Sequence changes in a minibinder against a peptidase A2 domain-containing protein

The target was a peptidase A2 domain-containing protein from Pseudomonadota: MMGSTATLMRVLALAGGVLLGSPGASLVAAAQPPTVGGIERVKLGADGVVVAAKLDTGADTSSLRVENIRREKRVDGDWVAFEVVSVSGETVRFEQKVVRTARIKRDGGPAARRPTVVIGICLGDVYQLTEVNLADRDRFKYPMLLGRSFLVNRFTVDPARSYTVEPGCKPARAR

The starting binder was: MEERYIDFDGQRFRVLAAQNRYAGNDYELIQAEIYQNKSRYIYIFLYDLETGELYLLSKERVR

Structure prediction before any mutation:
Amino acid sequence: MMGSTATLMRVLALAGGVLLGSPGASLVAAAQPPTVGGIERVKLGADGVVVAAKLDTGADTSSLRVENIRREKRVDGDWVAFEVVSVSGETVRFEQKVVRTARIKRDGGPAARRPTVVIGICLGDVYQLTEVNLADRDRFKYPMLLGRSFLVNRFTVDPARSYTVEPGCKPARAR
Amino acid sequence: MEERYIDFDGQRFRVLAAQNRYAGNDYELIQAEIYQNKSRYIYIFLYDLETGELYLLSKERVR
Repeated sequence: MMGSTATLMRVLALAGGVLLGSPGASLVAAAQPPTVGGIERVKLGADGVVVAAKLDTGADTSSLRVENIRREKRVDGDWVAFEVVSVSGETVRFEQKVVRTARIKRDGGPAARRPTVVIGICLGDVYQLTEVNLADRDRFKYPMLLGRSFLVNRFTVDPARSYTVEPGCKPARAR
Repeated sequence: MEERYIDFDGQRFRVLAAQNRYAGNDYELIQAEIYQNKSRYIYIFLYDLETGELYLLSKERVR
């Protein structure tokens, strides 16, 4: 039975062709990153606000357009309060500790200095705690850009596709 | 698998997720939960693996 099953897998097309004639039938699907489009909906934060995000392989780090940003000095460091506008137009407030200040070079102007915070981000069923610099009232078409630090080893990007998945993460489980 | 807990400011939190940054830094990002007064709170911490210090990065009241 087991030897026949292995032989059948060589002879049968998809279920078992693992040897001579089926090097491409190696089912390493779990090792392949899922493909997403160039634009996707993501959910931010624990309670979740949904925004559109560009999957930006040309950027090292991620950024988020915010409204009404306020910096607050606290005993444990600098904090920022800000608002994110969802795809439905709802406004959600965040309050995060600044982990560093990013310098963003811009053509024709001085570099922008942006606070960087950590936000949980769900794309499809993949959840990541992600460093994100905050852009006040920028003009980019999508409120979020997800850079290589979010994408590497997690996704491949097909720029011809958009909105291929909906964010469906549960909060990450304890390991 | 055993659940992981961390203590911060006299309270105990249940760890929901933990990850290192992809750039070999000596810290861990931790998401953890606590329940207080019928409300669930989600915290994000930075855990310095060299010093053992835990820093609060955010807290959020959730449903």

Every structure and outcome described here was predicted by computation, and none was measured.

Trial 1 made p.Gln19Val in the binder, where the glutamine lay against target Leu129 and hydrogen-bonded to its backbone. The predicted result was a loss in binding relative to the starting design. Valine could not be placed reliably, but its inability to form that side-chain bond may explain the loss.

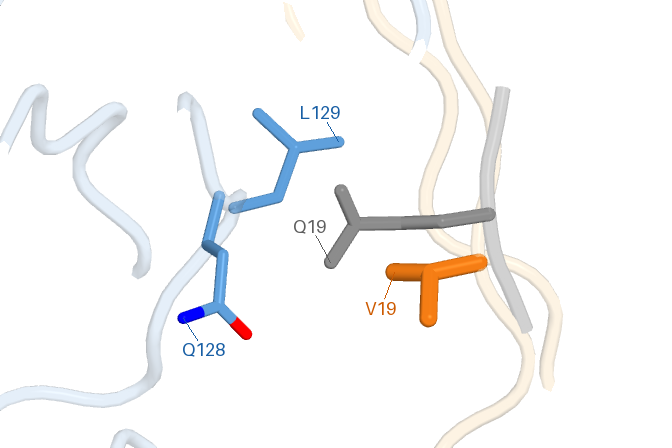
The p.Gln19Val change (old side chain gray, new orange) with target Gln128 and Leu129 (blue). These views use one predicted model apiece and draw its polar contacts as dashes; the text goes by what most predictions agree on, which may be fewer bonds.

Trial 2, p.Arg21Tyr, replaced a loop arginine that formed a salt bridge with target Glu131 near the like-charged target Arg100. Predicted affinity was about the same, and the change was dropped. Tyrosine packed against and hydrogen-bonded to Glu131, so relief of repulsion perhaps offset losing the salt bridge and contacts from binder Tyr22 and Tyr27.

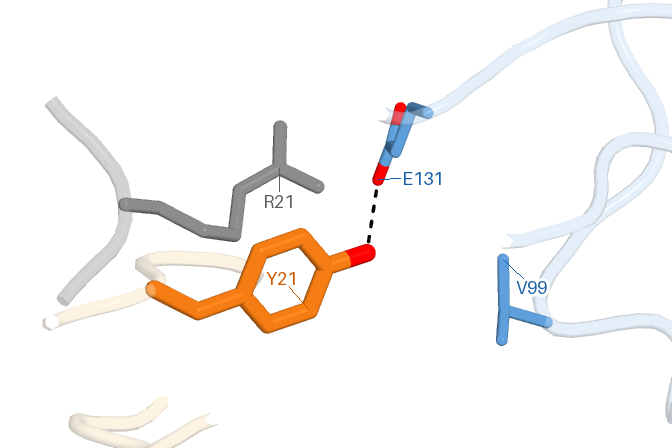
The p.Arg21Tyr change with target Val99 and Glu131.

Trial 3 combined p.Leu16Val, p.Ile30Lys, p.Ile42Phe and p.Leu57Arg. Leu16 and Ile30 only grazed the target, Ile42 rested on target Ala46, and Leu57 paired backbones with target Lys97 while contacting Val99 and Val118. Binding was expected to be greatly diminished, and no reliable complex emerged. A charge beside two nonpolar valines was a plausible cause, though not an isolated one.

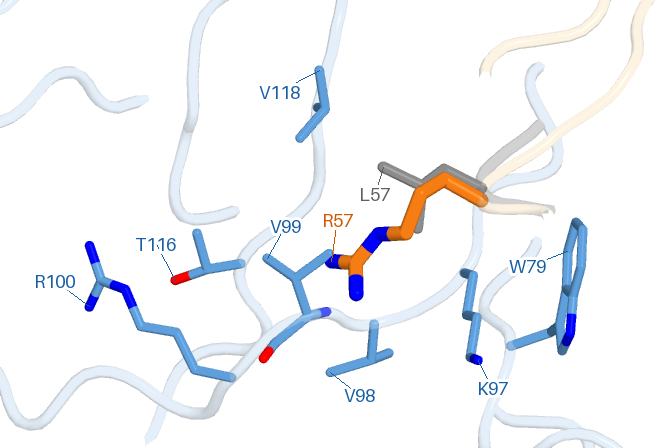
The p.Leu57Arg change on the earlier pose, with target Lys97, Val99 and Val118.

Trial 4 made p.Glu2Met, p.Tyr27Phe, p.Val62Pro and p.Arg63Leu. Glu2 had no lasting contact, Tyr27 hydrogen-bonded to target Glu131, Val62 lay against target Ala46 and Asp47, and Arg63 brushed Asp47. In short, the prediction was far worse. The binder's placement was uncertain, although proline may have distorted its tail.

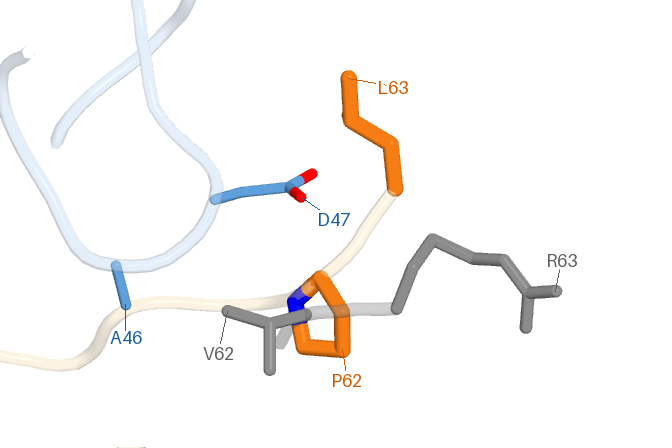
Changes p.Arg63Leu and p.Val62Pro on the earlier pose, with target Ala46 and Asp47.

Trial 5 made p.Tyr22Glu, p.Leu57Thr, p.Glu60Ile and p.Arg61Lys. On the target, the old residues respectively met Ser149, the Lys97 and valine patch, the backbone of Ala46 and Asp47, and, faintly, Asp47. The set was predicted to disfavor complex formation strongly. No dependable pose resulted, but threonine was possibly too short and polar for the patch.

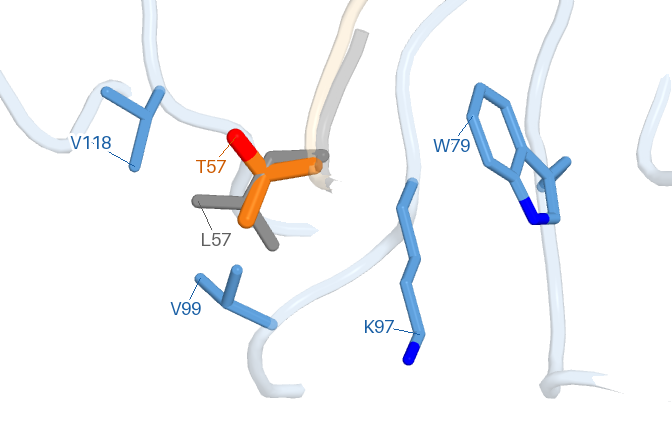
The p.Leu57Thr change on the earlier pose, with target Lys97, Val99 and Val118.

Trial 6 made p.Met1Phe, p.Ser58Thr and p.Lys59Ile. Of these residues, only Ser58 consistently engaged the target, hydrogen-bonding to its Gln96. The set was computed to be very unfavorable for binding, and the complex was poorly defined. Crowding by threonine's extra methyl group was one possible reason.

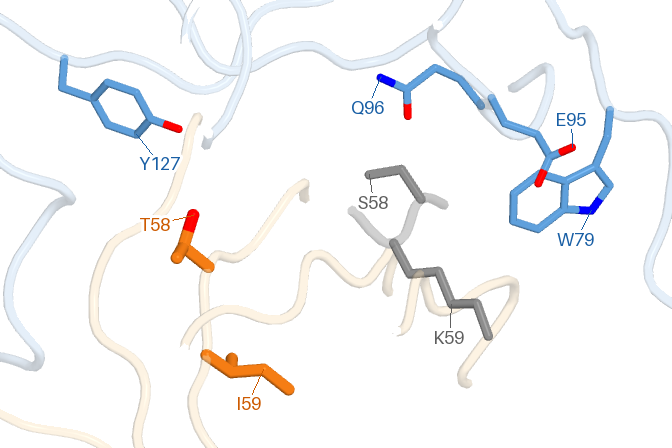
Changes p.Ser58Thr and p.Lys59Ile on the earlier pose, with target Glu95 and Gln96.

Trial 7, p.Tyr27Lys, replaced the strand tyrosine that hydrogen-bonded to target Glu131. The result was a predicted gain in binding, and this variant succeeded the start as the working design. Lys27 found no regular partner, so its contacts did not explain the gain.

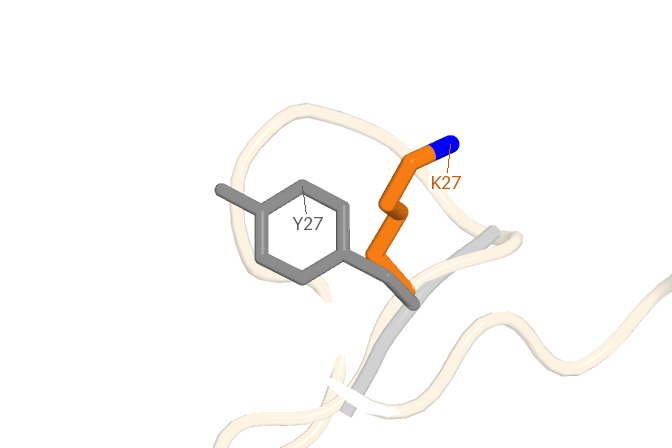
The p.Tyr27Lys change, with the old binder overlaid on the new pose.

Trial 8 made p.Tyr22His, p.Gln31Val and p.Leu57Val. Tyr22 now met target Val118 and Glu131, Gln31 met target Tyr127 and Leu129, and Leu57 still covered its patch. Predicted affinity was severely compromised, with no trustworthy pose. The shorter valine may have underfilled that patch, although all three changes altered interface residues.

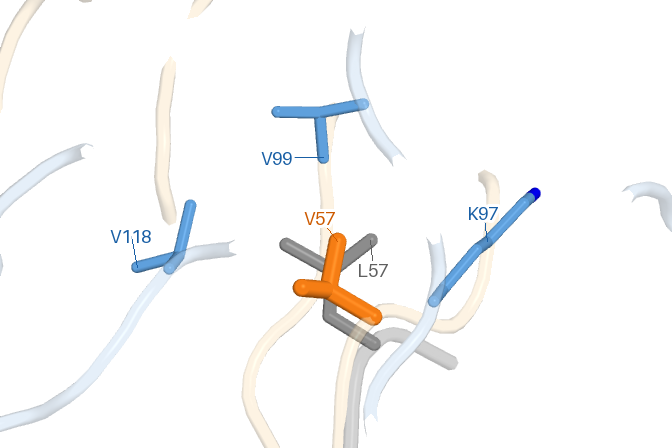
The p.Leu57Val change with target Lys97, Val99 and Val118.

Trial 9 made p.Ala17Ile, p.Leu54Ala and p.Tyr55Glu. Ala17 and Leu54 lacked stable contacts, and Tyr55 grazed target Lys97. Binding was expected to improve, and all three changes were carried forward. Ile17 now lay against target Tyr127 and Glu55 formed a salt bridge with Lys97, while Ala54 stayed unengaged and binder Ile44 left target Val118. The added nonpolar contact, the charge pair or both probably helped.

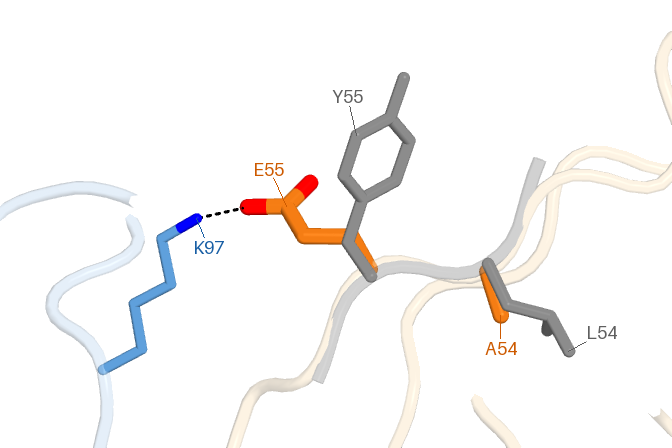
Changes p.Tyr55Glu and p.Leu54Ala with target Lys97.

Trial 10, p.Arg63Lys, altered the terminal residue, which brushed target Asp47. In a word, the prediction was neutral, and the working design stood. Lysine kept the same charge and marginal contact, which probably explained the parity.

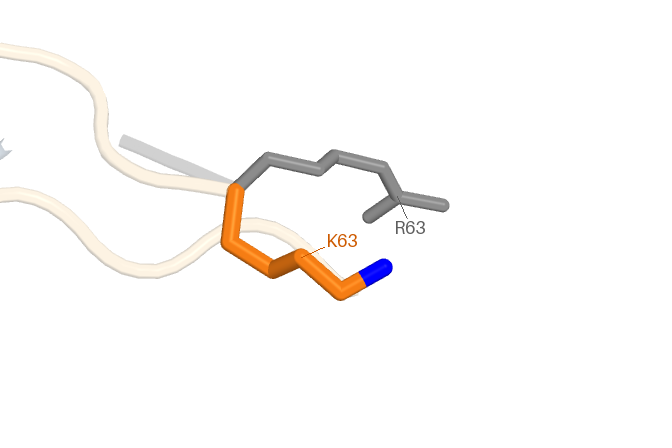
The p.Arg63Lys change in close-up.

Trial 11 made p.Tyr5Phe, p.Arg21Tyr, p.Gln31Ile and p.Ile34Pro. Tyr5 and Ile34 had no regular partners, Arg21 now hydrogen-bonded to target Gln128, Leu129 and Ser149, and Gln31 did so to target Tyr127. Modelled complex formation seemed essentially unaffected, and the set was not kept. Tyr21 engaged target Glu131, Ile31 preserved packing against Tyr127 and Leu129, and new bonds reached target Arg173. These gains may have balanced the lost hydrogen bonds.

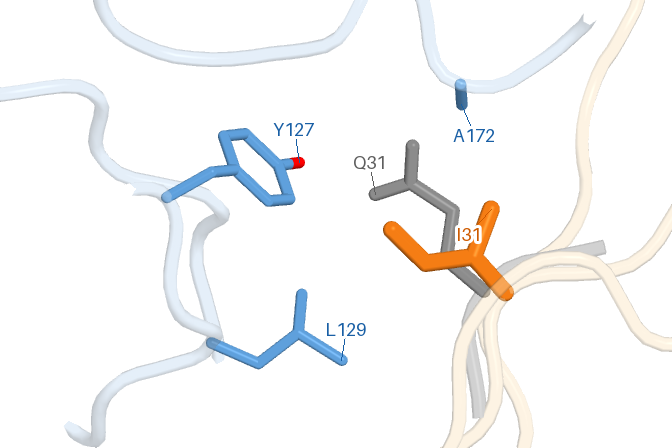
The p.Gln31Ile change with target Tyr127, Leu129 and Ala172.

Trial 12 made p.Glu33Lys, p.Arg40Gln, p.Leu56Phe and p.Lys59Arg. Glu33 skimmed the target's tail from Arg173 to Arg175, Arg40 bonded to the backbone of target Ala172, Leu56 rested on target Trp79, and Lys59 grazed target Glu95. The set was predicted to be very unfavorable for binding. Phe56 still met Trp79 and Lys33 reached Ala172, but Gln40 lost the backbone bond and binder Ile17 left target Tyr127. Those losses, or a positive charge near the tail's arginines, may have been responsible.

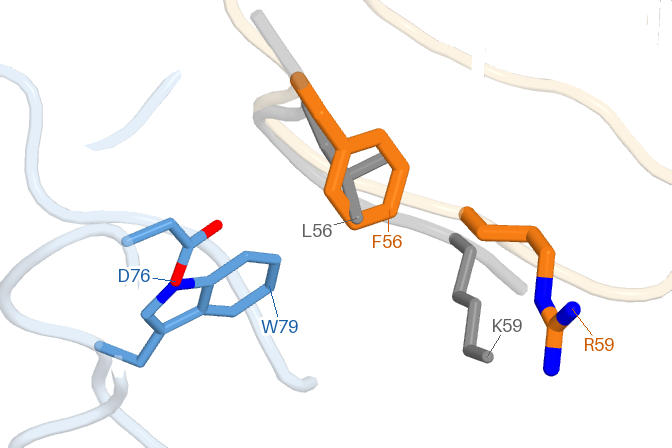
Changes p.Leu56Phe and p.Lys59Arg with target Asp76 and Trp79.

Trial 13, p.Glu60Asp, shortened a side chain that hydrogen-bonded to the backbone of target Ala46 and Asp47, near the latter's negative charge. Predicted binding was roughly at parity with the working design, which was retained. Asp60 merely brushed target Gln96, so reduced repulsion may have compensated for the lost bonds.

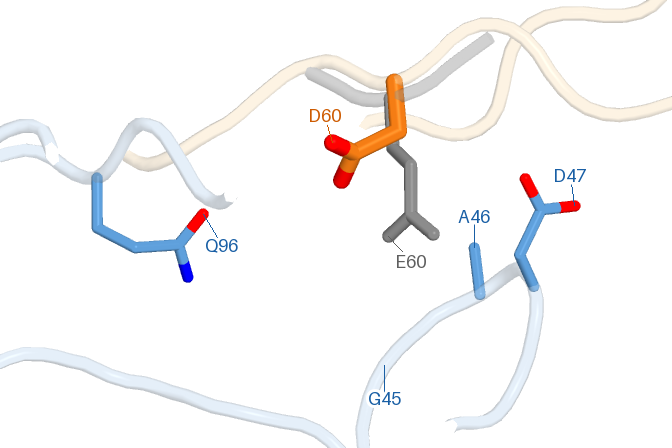
The p.Glu60Asp change with target Ala46, Asp47 and Gln96.

Trial 14 made p.Gln19Leu, p.Leu56Phe and p.Leu57Phe. Gln19 had engaged target Gln128 and Leu129, Leu56 target Trp79, and Leu57 target Lys97, Val99 and Val118. Computed affinity fell sharply, and the binder could not be placed with confidence. Losing the glutamine's hydrogen bond and overfilling the patch were both plausible causes.

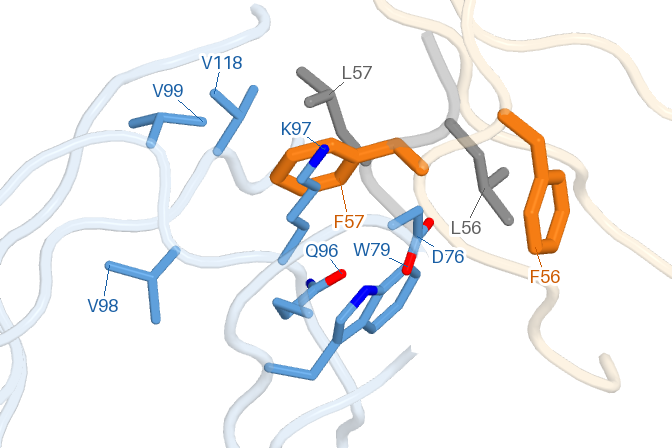
Changes p.Leu57Phe and p.Leu56Phe on the earlier pose, with target Trp79, Lys97, Val99 and Val118.

Trial 15, p.Ser58Tyr, replaced the serine that hydrogen-bonded to target Gln96. Given this change, binding was expected to diminish. Tyrosine still lay against Gln96 but made no hydrogen bond, suggesting that serine's small size positioned its hydroxyl better.

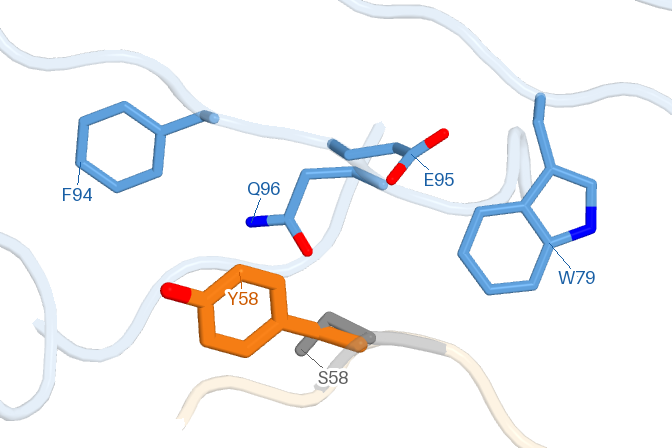
The p.Ser58Tyr change with target Trp79 and Gln96.

Trial 16 made p.Arg21Tyr, p.Tyr22Arg, p.Lys38Ala and p.Arg63Lys. Arg21 had bonded to target Gln128, Leu129 and Ser149, and Tyr22 to target Glu131, while Lys38 was unengaged and Arg63 brushed target Asp47. The set was predicted to favor complex formation and entered the working design. Tyr21 hydrogen-bonded to Glu131, Arg22 formed a salt bridge with it despite nearby target Arg100, and Lys63 made a backbone hydrogen bond to Asp47. Since the changes at 21 and 63 had each been neutral in earlier designs, Arg22 or the combination seemed the likelier cause.

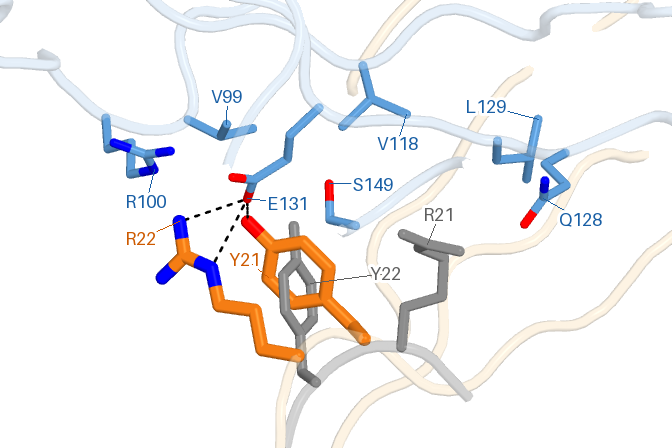
Changes p.Arg21Tyr and p.Tyr22Arg with target Arg100, Leu129 and Glu131.

Trial 17 made p.Tyr21Gln, p.Ile44Leu and p.Glu60Thr, at residues that respectively met target Glu131, Leu129, and the Ala46 and Asp47 backbone. In sum, the prediction was far worse. The binder shifted: Gln21 bonded to the Leu129 backbone in place of Gln19, Leu44 reached target Val118, Thr60 only lay against Ala46, and Ile17 left target Tyr127. This rearrangement probably cost more than the new contacts supplied.

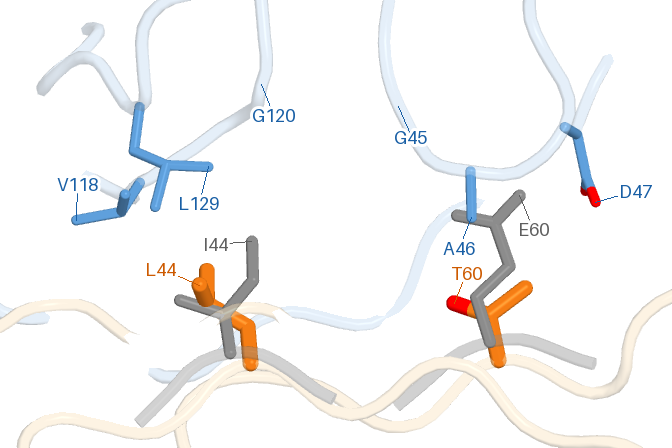
Changes p.Glu60Thr and p.Ile44Leu with target Ala46, Asp47, Val118 and Leu129.

The best design, from trial 16, carried p.Ala17Ile, p.Arg21Tyr, p.Tyr22Arg, p.Tyr27Lys, p.Lys38Ala, p.Leu54Ala, p.Tyr55Glu and p.Arg63Lys. It had a confidently modelled interface and was predicted to bind far better than the start. Its sequence was: MEERYIDFDGQRFRVLIAQNYRAGNDKELIQAEIYQNASRYIYIFLYDLETGEAELLSKERVK

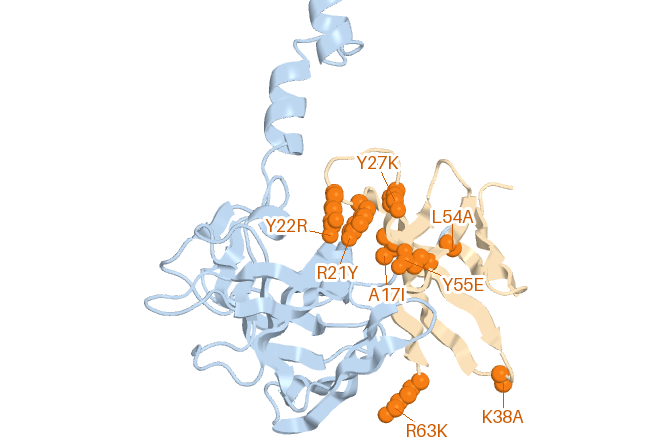
The final complex, with the target pale blue, the binder pale orange and changed side chains as orange spheres.

Overall, the predictions favored a binder strand paired with the backbone of target Lys97, carrying acidic Glu55 for that lysine, nonpolar Leu56 for target Trp79, Leu57 for target Val99 and Val118, and a small serine at 58. They also favored covering target Tyr127 and Leu129 with binder Ile17, Leu29, Gln31 and Ile44, while Gln19 hydrogen-bonded to the Leu129 backbone. Target Glu131 was best served by an aromatic hydrogen-bond donor at 21 together with a positive charge at 22, and lysine was preferred to tyrosine at 27. Binder Ile42, Glu60, Val62 and Lys63 met the target loop at Ala46 and Asp47, with aspartate tolerated at 60.

The predictions argued against valine at binder position 19 and a bulky ring at 58. Every variant that replaced Leu57 or removed the negative charge at 60 also fared far worse, although those changes were never tested alone.